# Nanobody variants against TagF

The target is the type VI secretion system-associated protein TagF from Paracoccaceae.

Target sequence: MAGGFGAFGKMPAVGDFFRIAPPPGFVEAWDPWLQQALLTGQQAFGGGWDAVYMSAPIWRFTLAAGVAGPTSVIGVLMPSVDRVGRRFPLTLACGMAPGPIGPVHFANDALFEALEDLALAALDDGMTRDKLAEGLAPLPAPVRPGALTRLARAGQTVIGIGASPLQAGLAAAHIGAIAGGQSLWSAELNGRSRLMLCSGLPGMAEIPAVFDVAAAAWNEEVGA

Starting nanobody, numbered sequentially along the chain: QWQLVESGGGLVQAGGSLRLSCTASGFTGRILFMGWYRQTAGNEREWVAFIFGESAIAYADSVKGRFTISRDNAKNTVYLQMNSLKPEDTAVYYCAAYYLKRGRQEEYWGQGTPVTVSS

Predicted complex (target, then binder):
Amino acid sequence: MAGGFGAFGKMPAVGDFFRIAPPPGFVEAWDPWLQQALLTGQQAFGGGWDAVYMSAPIWRFTLAAGVAGPTSVIGVLMPSVDRVGRRFPLTLACGMAPGPIGPVHFANDALFEALEDLALAALDDGMTRDKLAEGLAPLPAPVRPGALTRLARAGQTVIGIGASPLQAGLAAAHIGAIAGGQSLWSAELNGRSRLMLCSGLPGMAEIPAVFDVAAAAWNEEVGA
Amino acid sequence: QWQLVESGGGLVQAGGSLRLSCTASGFTGRILFMGWYRQTAGNEREWVAFIFGESAIAYADSVKGRFTISRDNAKNTVYLQMNSLKPEDTAVYYCAAYYLKRGRQEEYWGQGTPVTVSS
Repeated sequence: MAGGFGAFGKMPAVGDFFRIAPPPGFVEAWDPWLQQALLTGQQAFGGGWDAVYMSAPIWRFTLAAGVAGPTSVIGVLMPSVDRVGRRFPLTLACGMAPGPIGPVHFANDALFEALEDLALAALDDGMTRDKLAEGLAPLPAPVRPGALTRLARAGQTVIGIGASPLQAGLAAAHIGAIAGGQSLWSAELNGRSRLMLCSGLPGMAEIPAVFDVAAAAWNEEVGA
Repeated sequence: QWQLVESGGGLVQAGGSLRLSCTASGFTGRILFMGWYRQTAGNEREWVAFIFGESAIAYADSVKGRFTISRDNAKNTVYLQMNSLKPEDTAVYYCAAYYLKRGRQEEYWGQGTPVTVSS
């Protein structure tokens, strides 16, 4: 079953912003947020901004319904440029029915890998908007594993049932129970794993961490 | 086994030129971008120039107008043409590449090529 993946942003083959079937209402929320994120990053990193932007990780994200349009959204965000080198990220994304975002985020590694590979292919010589659309079309619908990982609480006893990996399922359930989270973000760069859970989209305080896995925010301790 | 190999460093008088090369080999994934950093004694590495995708290029302000980065995709090689060299350009120059395989993004570095600009 095709997943209905689309795209929004910039790629080197295209002279300006483009869209390929983005989720309904998504771009109207996402575009202003990305514009502000880029301004915030530029302010935070100053003369170092071009290097930070160009070397920023590809992020995997899953958004609750209402965060960026009426559907839940799953996708990847990658630094990109247009034909004349103007910076703006490329997003590949698909809408989903509302539901818990933690289990979905951690159950779709193969899909995220395919999205990352396709996003990088958008930077290749010879890639075009039409070829990107062709690459998006066969991507499968996201796995929605709510019934595959269960946590039941009876007094102080927690019973978890799931296919695999149970550690990711337990972490996802714990994250959802604590934060009631609105968006979940993950990346891995140079052996360092990064995870963000945000109310809504990442705010100004989180933006330096989005662009730089070594940003000071990743080293801050939370008081007991 | 993958590696990045720099060449082209050396001693040059102020106002002169050098061309650095960096060749990537043994990579089995995709290279996100390639670029150059430099490091002087007692200081942190600073970025110099990046090339991203086919034509997206950025330069540090200190080298803009004097240095040119270019890429030969057939040879998996990135060049740094350094013109109008100044003594403050003296540094060890490192090639870097960002690489993606199976959701892992990794930064790889060459061993560096020294550049000395005499006054």

All structures and effects on binding described here are computed predictions, not laboratory measurements.

Round 1. The nanobody takes R30->I and L100->I, and predicted affinity falls sharply. In the parent, R30 in CDR1 lies against target L120 and A121 and forms a salt bridge with D124, while L100 in CDR3 meets target E116 and L120. Isoleucine removes the charge at one site and moves a branch nearer the backbone at the other. The variant has no reliable placement on TagF, and neither change can be blamed alone.

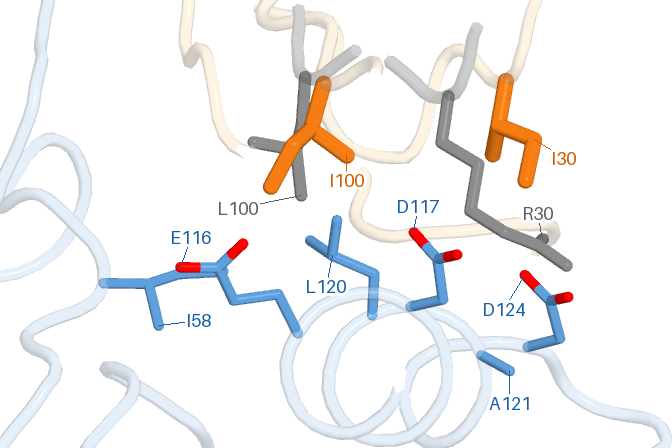
R30->I and L100->I near target E116, L120 and D124, with old side chains in gray, new ones in orange and target residues in blue. Throughout, dashed lines are the polar contacts of just the one model drawn; some don't hold up in repeat predictions, and the text doesn't count them.

Round 2. With Y98->S and Q105->V in CDR3, the modelled interface deteriorates severely. The parent's Y98 rests on target S55 and L189, and its Q105 touches target P57, I58 and L189, hydrogen bonding to the I58 backbone. Both replacements are smaller and may leave this patch underfilled, though the new complex is too uncertain to show it.

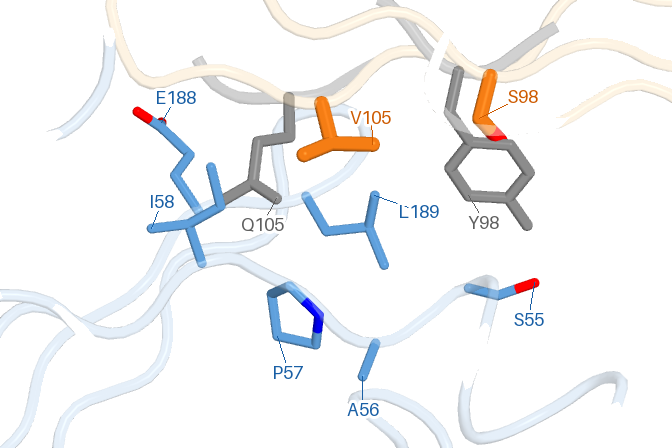
Y98->S and Q105->V beside target S55, P57, I58 and L189.

Round 3. Pairing L32->T with G103->L brings a large fall in predicted affinity. Binder L32 originally touches target L120, and G103 grazes the charged target residues R60, E113, E116 and E188. No dependable pose emerges, but threonine offers less hydrophobic surface, and leucine may crowd a spot that suits glycine.

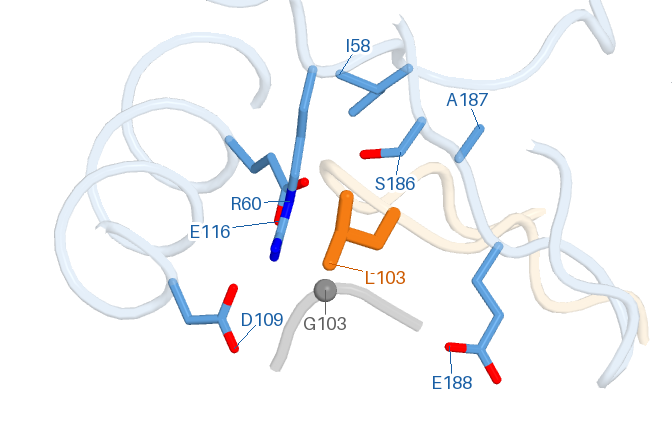
G103->L laid onto the parent's pose, near target R60, E116 and E188.

Round 4. R102->Y and R104->S come next, and the modelled interface deteriorates greatly. The parent's R102 only brushes target E113, whereas its R104 forms a salt bridge with target E188. Losing that charge pair is a plausible cause, although the variant's own contacts cannot be read with confidence.

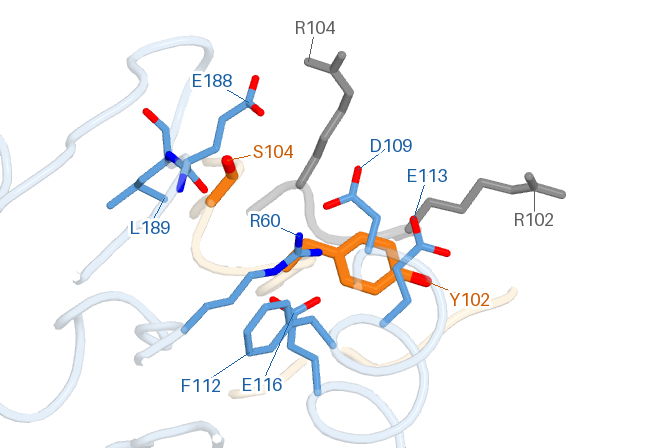
R102->Y and R104->S laid onto the parent's pose, near target E113 and E188.

Round 5. After F52->P and Q105->F, predicted affinity falls steeply. In the parent, F52 in CDR2 covers target M54, P79, S80, V81 and L123. Proline could distort that loop, and a rigid ring at 105 might disturb the nanobody's backbone hydrogen bonds to target E188 and N190. Without a trustworthy pose, both remain guesses.

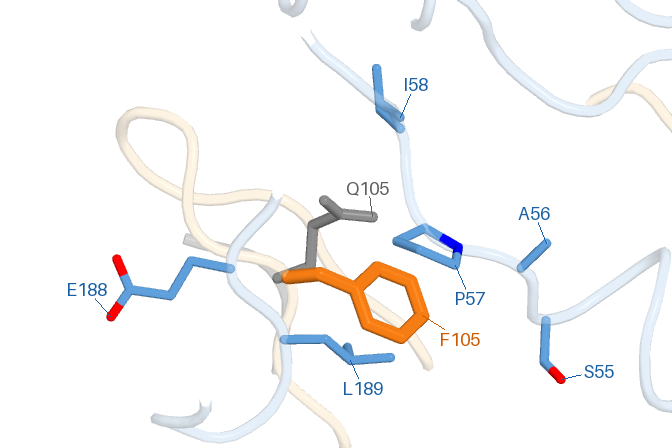
Q105->F laid onto the parent's pose, near target P57, I58 and L189.

Round 6. Combining L100->I with G103->N makes the modelled interface deteriorate badly, leaving no convincing pose. Isoleucine may fit target E116 and L120 less well than leucine does, or CDR3 may need glycine's flexibility. L100->I has now appeared twice, but always with a partner, so its own cost is unknown.

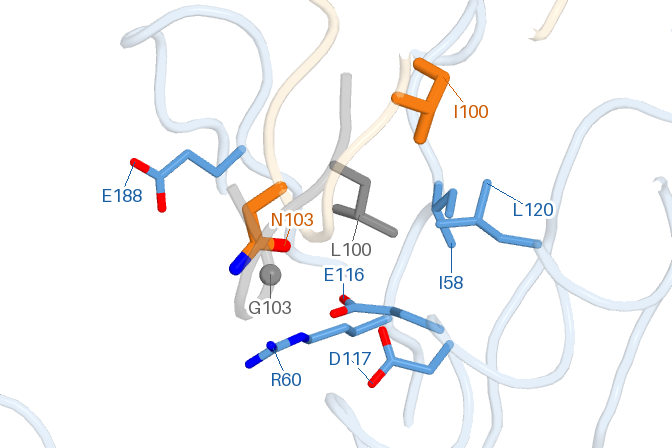
L100->I and G103->N near target R60, E116 and L120.

Round 7. The substitutions are A56->L and G103->H, and predicted affinity falls far below the parent's. Binder A56 sits against target V81, and G103 lies at the edge of the target's charged patch. Adding bulk at these small positions may cause crowding, though the variant's placement is unresolved. The starting design is still the parent.

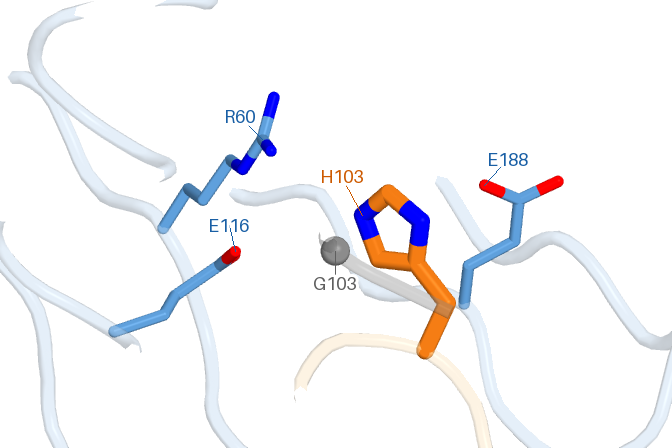
G103->H near target R60, E116 and E188.

Round 8. L32->Y is made alone, and predicted affinity rises sharply. Tyrosine lies against target L120 just as leucine did, while binder R104 loses its packing against target E188. These contacts do not explain so large a gain, though the bigger ring may fill the space beside L120 better. This variant becomes the parent.

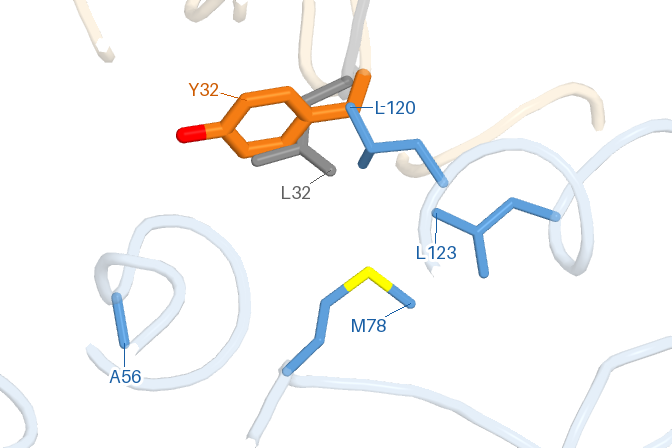
L32->Y among target A56, M78, L120 and L123.

Round 9. With R30->E and Y32->F, the modelled interface deteriorates drastically and no credible pose remains. Glutamate puts a negative charge where arginine paired with target D124, which probably causes repulsion. Phenylalanine keeps the ring that met target L120 but lacks the hydroxyl. Either change could contribute.

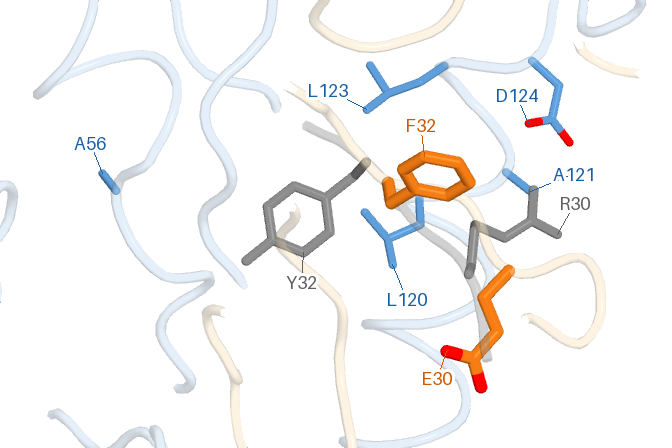
R30->E and Y32->F laid onto the parent's pose, near target A56, L120 and D124.

Round 10. R30->S arrives with R102->W, and predicted affinity falls heavily. Serine cannot reproduce arginine's reach across target L120 and A121 to D124, and tryptophan adds a bulky ring where the parent only skims target E113. The complex is too uncertain to tell which matters more.

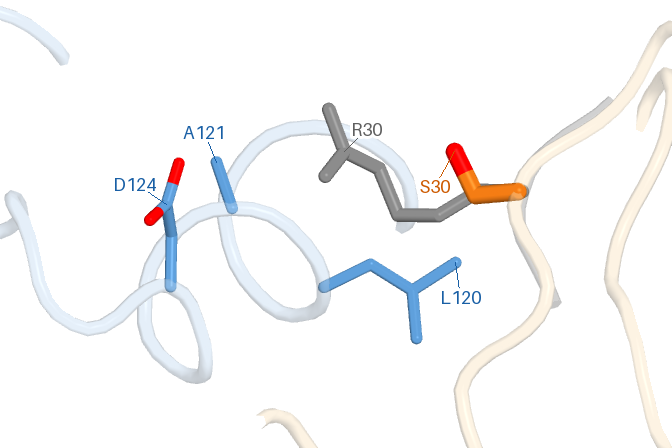
R30->S near target L120, A121 and D124.

Round 11. F52->K and Q105->I go in together, and the modelled interface improves. Binder K52 gives up target P79 but keeps M54 and L123, adding a hydrogen bond to the M54 backbone. Lysine plausibly suits this spot because it combines a long hydrocarbon stem with a polar tip. Binder I105 trades glutamine's contacts with target P57 and I58 for hydrophobic packing on L189, while its backbone bonds to E188 and N190 persist. Elsewhere, binder Y32 now hydrogen bonds to the backbone of target A56 and touches I58 and M78, while binder F33 and Y98 lose contact with target M54 and S55, respectively. The credit cannot be divided, and both substitutions are carried forward.

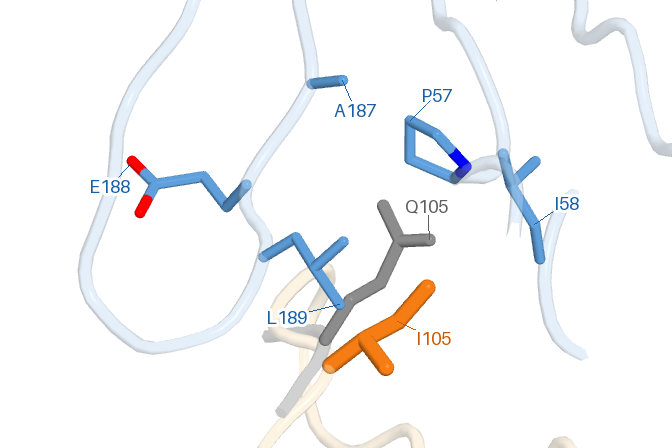
Q105->I beside target P57, I58, E188 and L189.

Round 12. Following F33->L and E106->T, predicted affinity rises. The parent's F33 touches only target S55, whereas leucine reaches both M54 and S55, suggesting a closer fit for the smaller side chain. Binder position 106 makes only glancing contact with target N190 before and after. Nearby, binder I105 gains contact with target P57, and binder E107 loses its packing against N190. Both substitutions join the parent, their separate effects unknown.

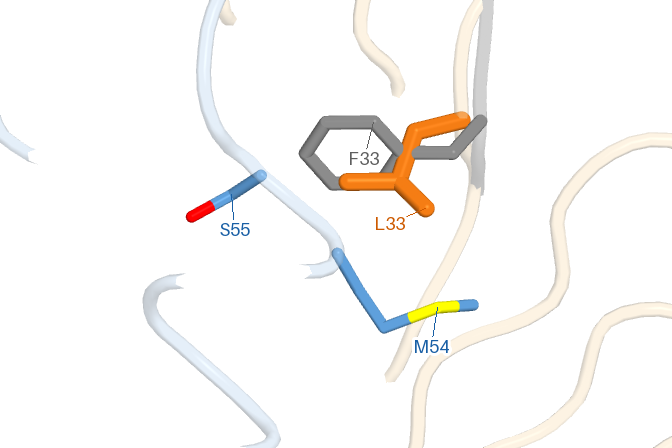
F33->L beside target M54 and S55.

Round 13. R30->N with R102->Y leaves predicted affinity about the same. Asparagine loses the salt bridge to target D124 and a hydrogen bond to the D117 backbone, and it scarcely reaches L120. Tyrosine at 102 loosens the contact with target E113, and binder Y32 slips off target L120. A new salt bridge from binder K64 to target D50 may compensate. R30 therefore seems dispensable in this setting, but the parent is retained.

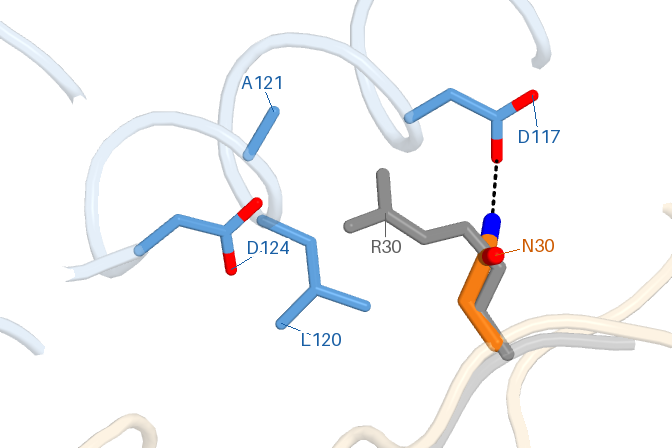
R30->N near target D117, L120 and D124.

Round 14. On introducing I57->Y and G103->K, the modelled interface deteriorates. Binder position 57 hardly engages target M54 and R87 with either side chain. At 103, glycine's backbone hydrogen bond to target E116 disappears, and lysine presses against the likewise positive target R60. That makes G103->K the likelier cause, and neither substitution is kept.

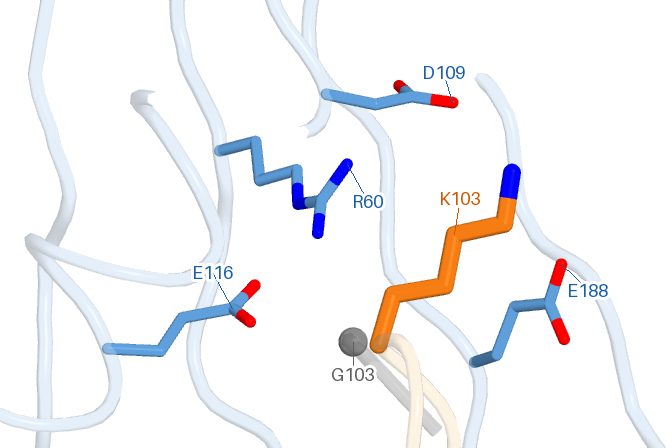
G103->K near target R60, E116 and E188.

The best design overall comes from round 12. It carries L32->Y, F33->L, F52->K, Q105->I and E106->T, with a confidently modelled interface and predicted affinity far above the start's.

Final sequence: QWQLVESGGGLVQAGGSLRLSCTASGFTGRIYLMGWYRQTAGNEREWVAFIKGESAIAYADSVKGRFTISRDNAKNTVYLQMNSLKPEDTAVYYCAAYYLKRGRITEYWGQGTPVTVSS

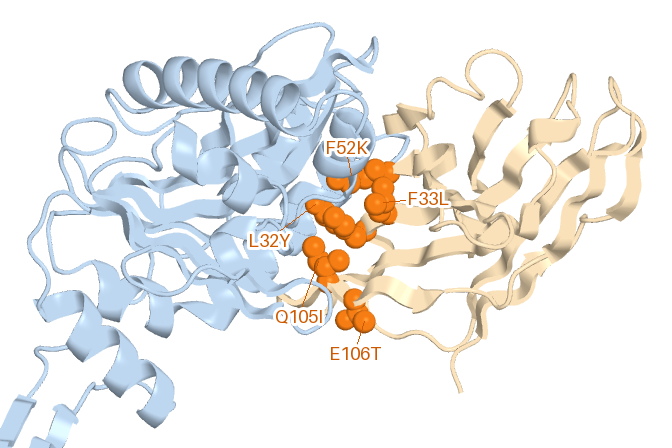
The whole final complex, with TagF in pale blue, the nanobody in pale orange and side chains that differ from the start as orange spheres.

Against TagF, the predictions favor hydrophobic packing supported by hydrogen bonds to the target's backbone. The clearest preference is tyrosine at binder position 32, which contacts target I58, M78 and L120 and bonds to A56. Leucine at 33 and lysine at 52 suit the surface around target M54, and isoleucine at 105 suits target P57 and L189, although each was tested with a partner. Binder W47 and F50, never varied, add aromatic contact around target A51.

The predictions also favor keeping the nanobody's Y98 and L100 for packing, R104 for its salt bridge to target E188, and glycine at 103, where every replacement belongs to a poorer variant. On the evidence of paired substitutions, they disfavor proline at 52 and like charges across the interface, such as glutamate at 30 near target D124 or lysine at 103 beside target R60.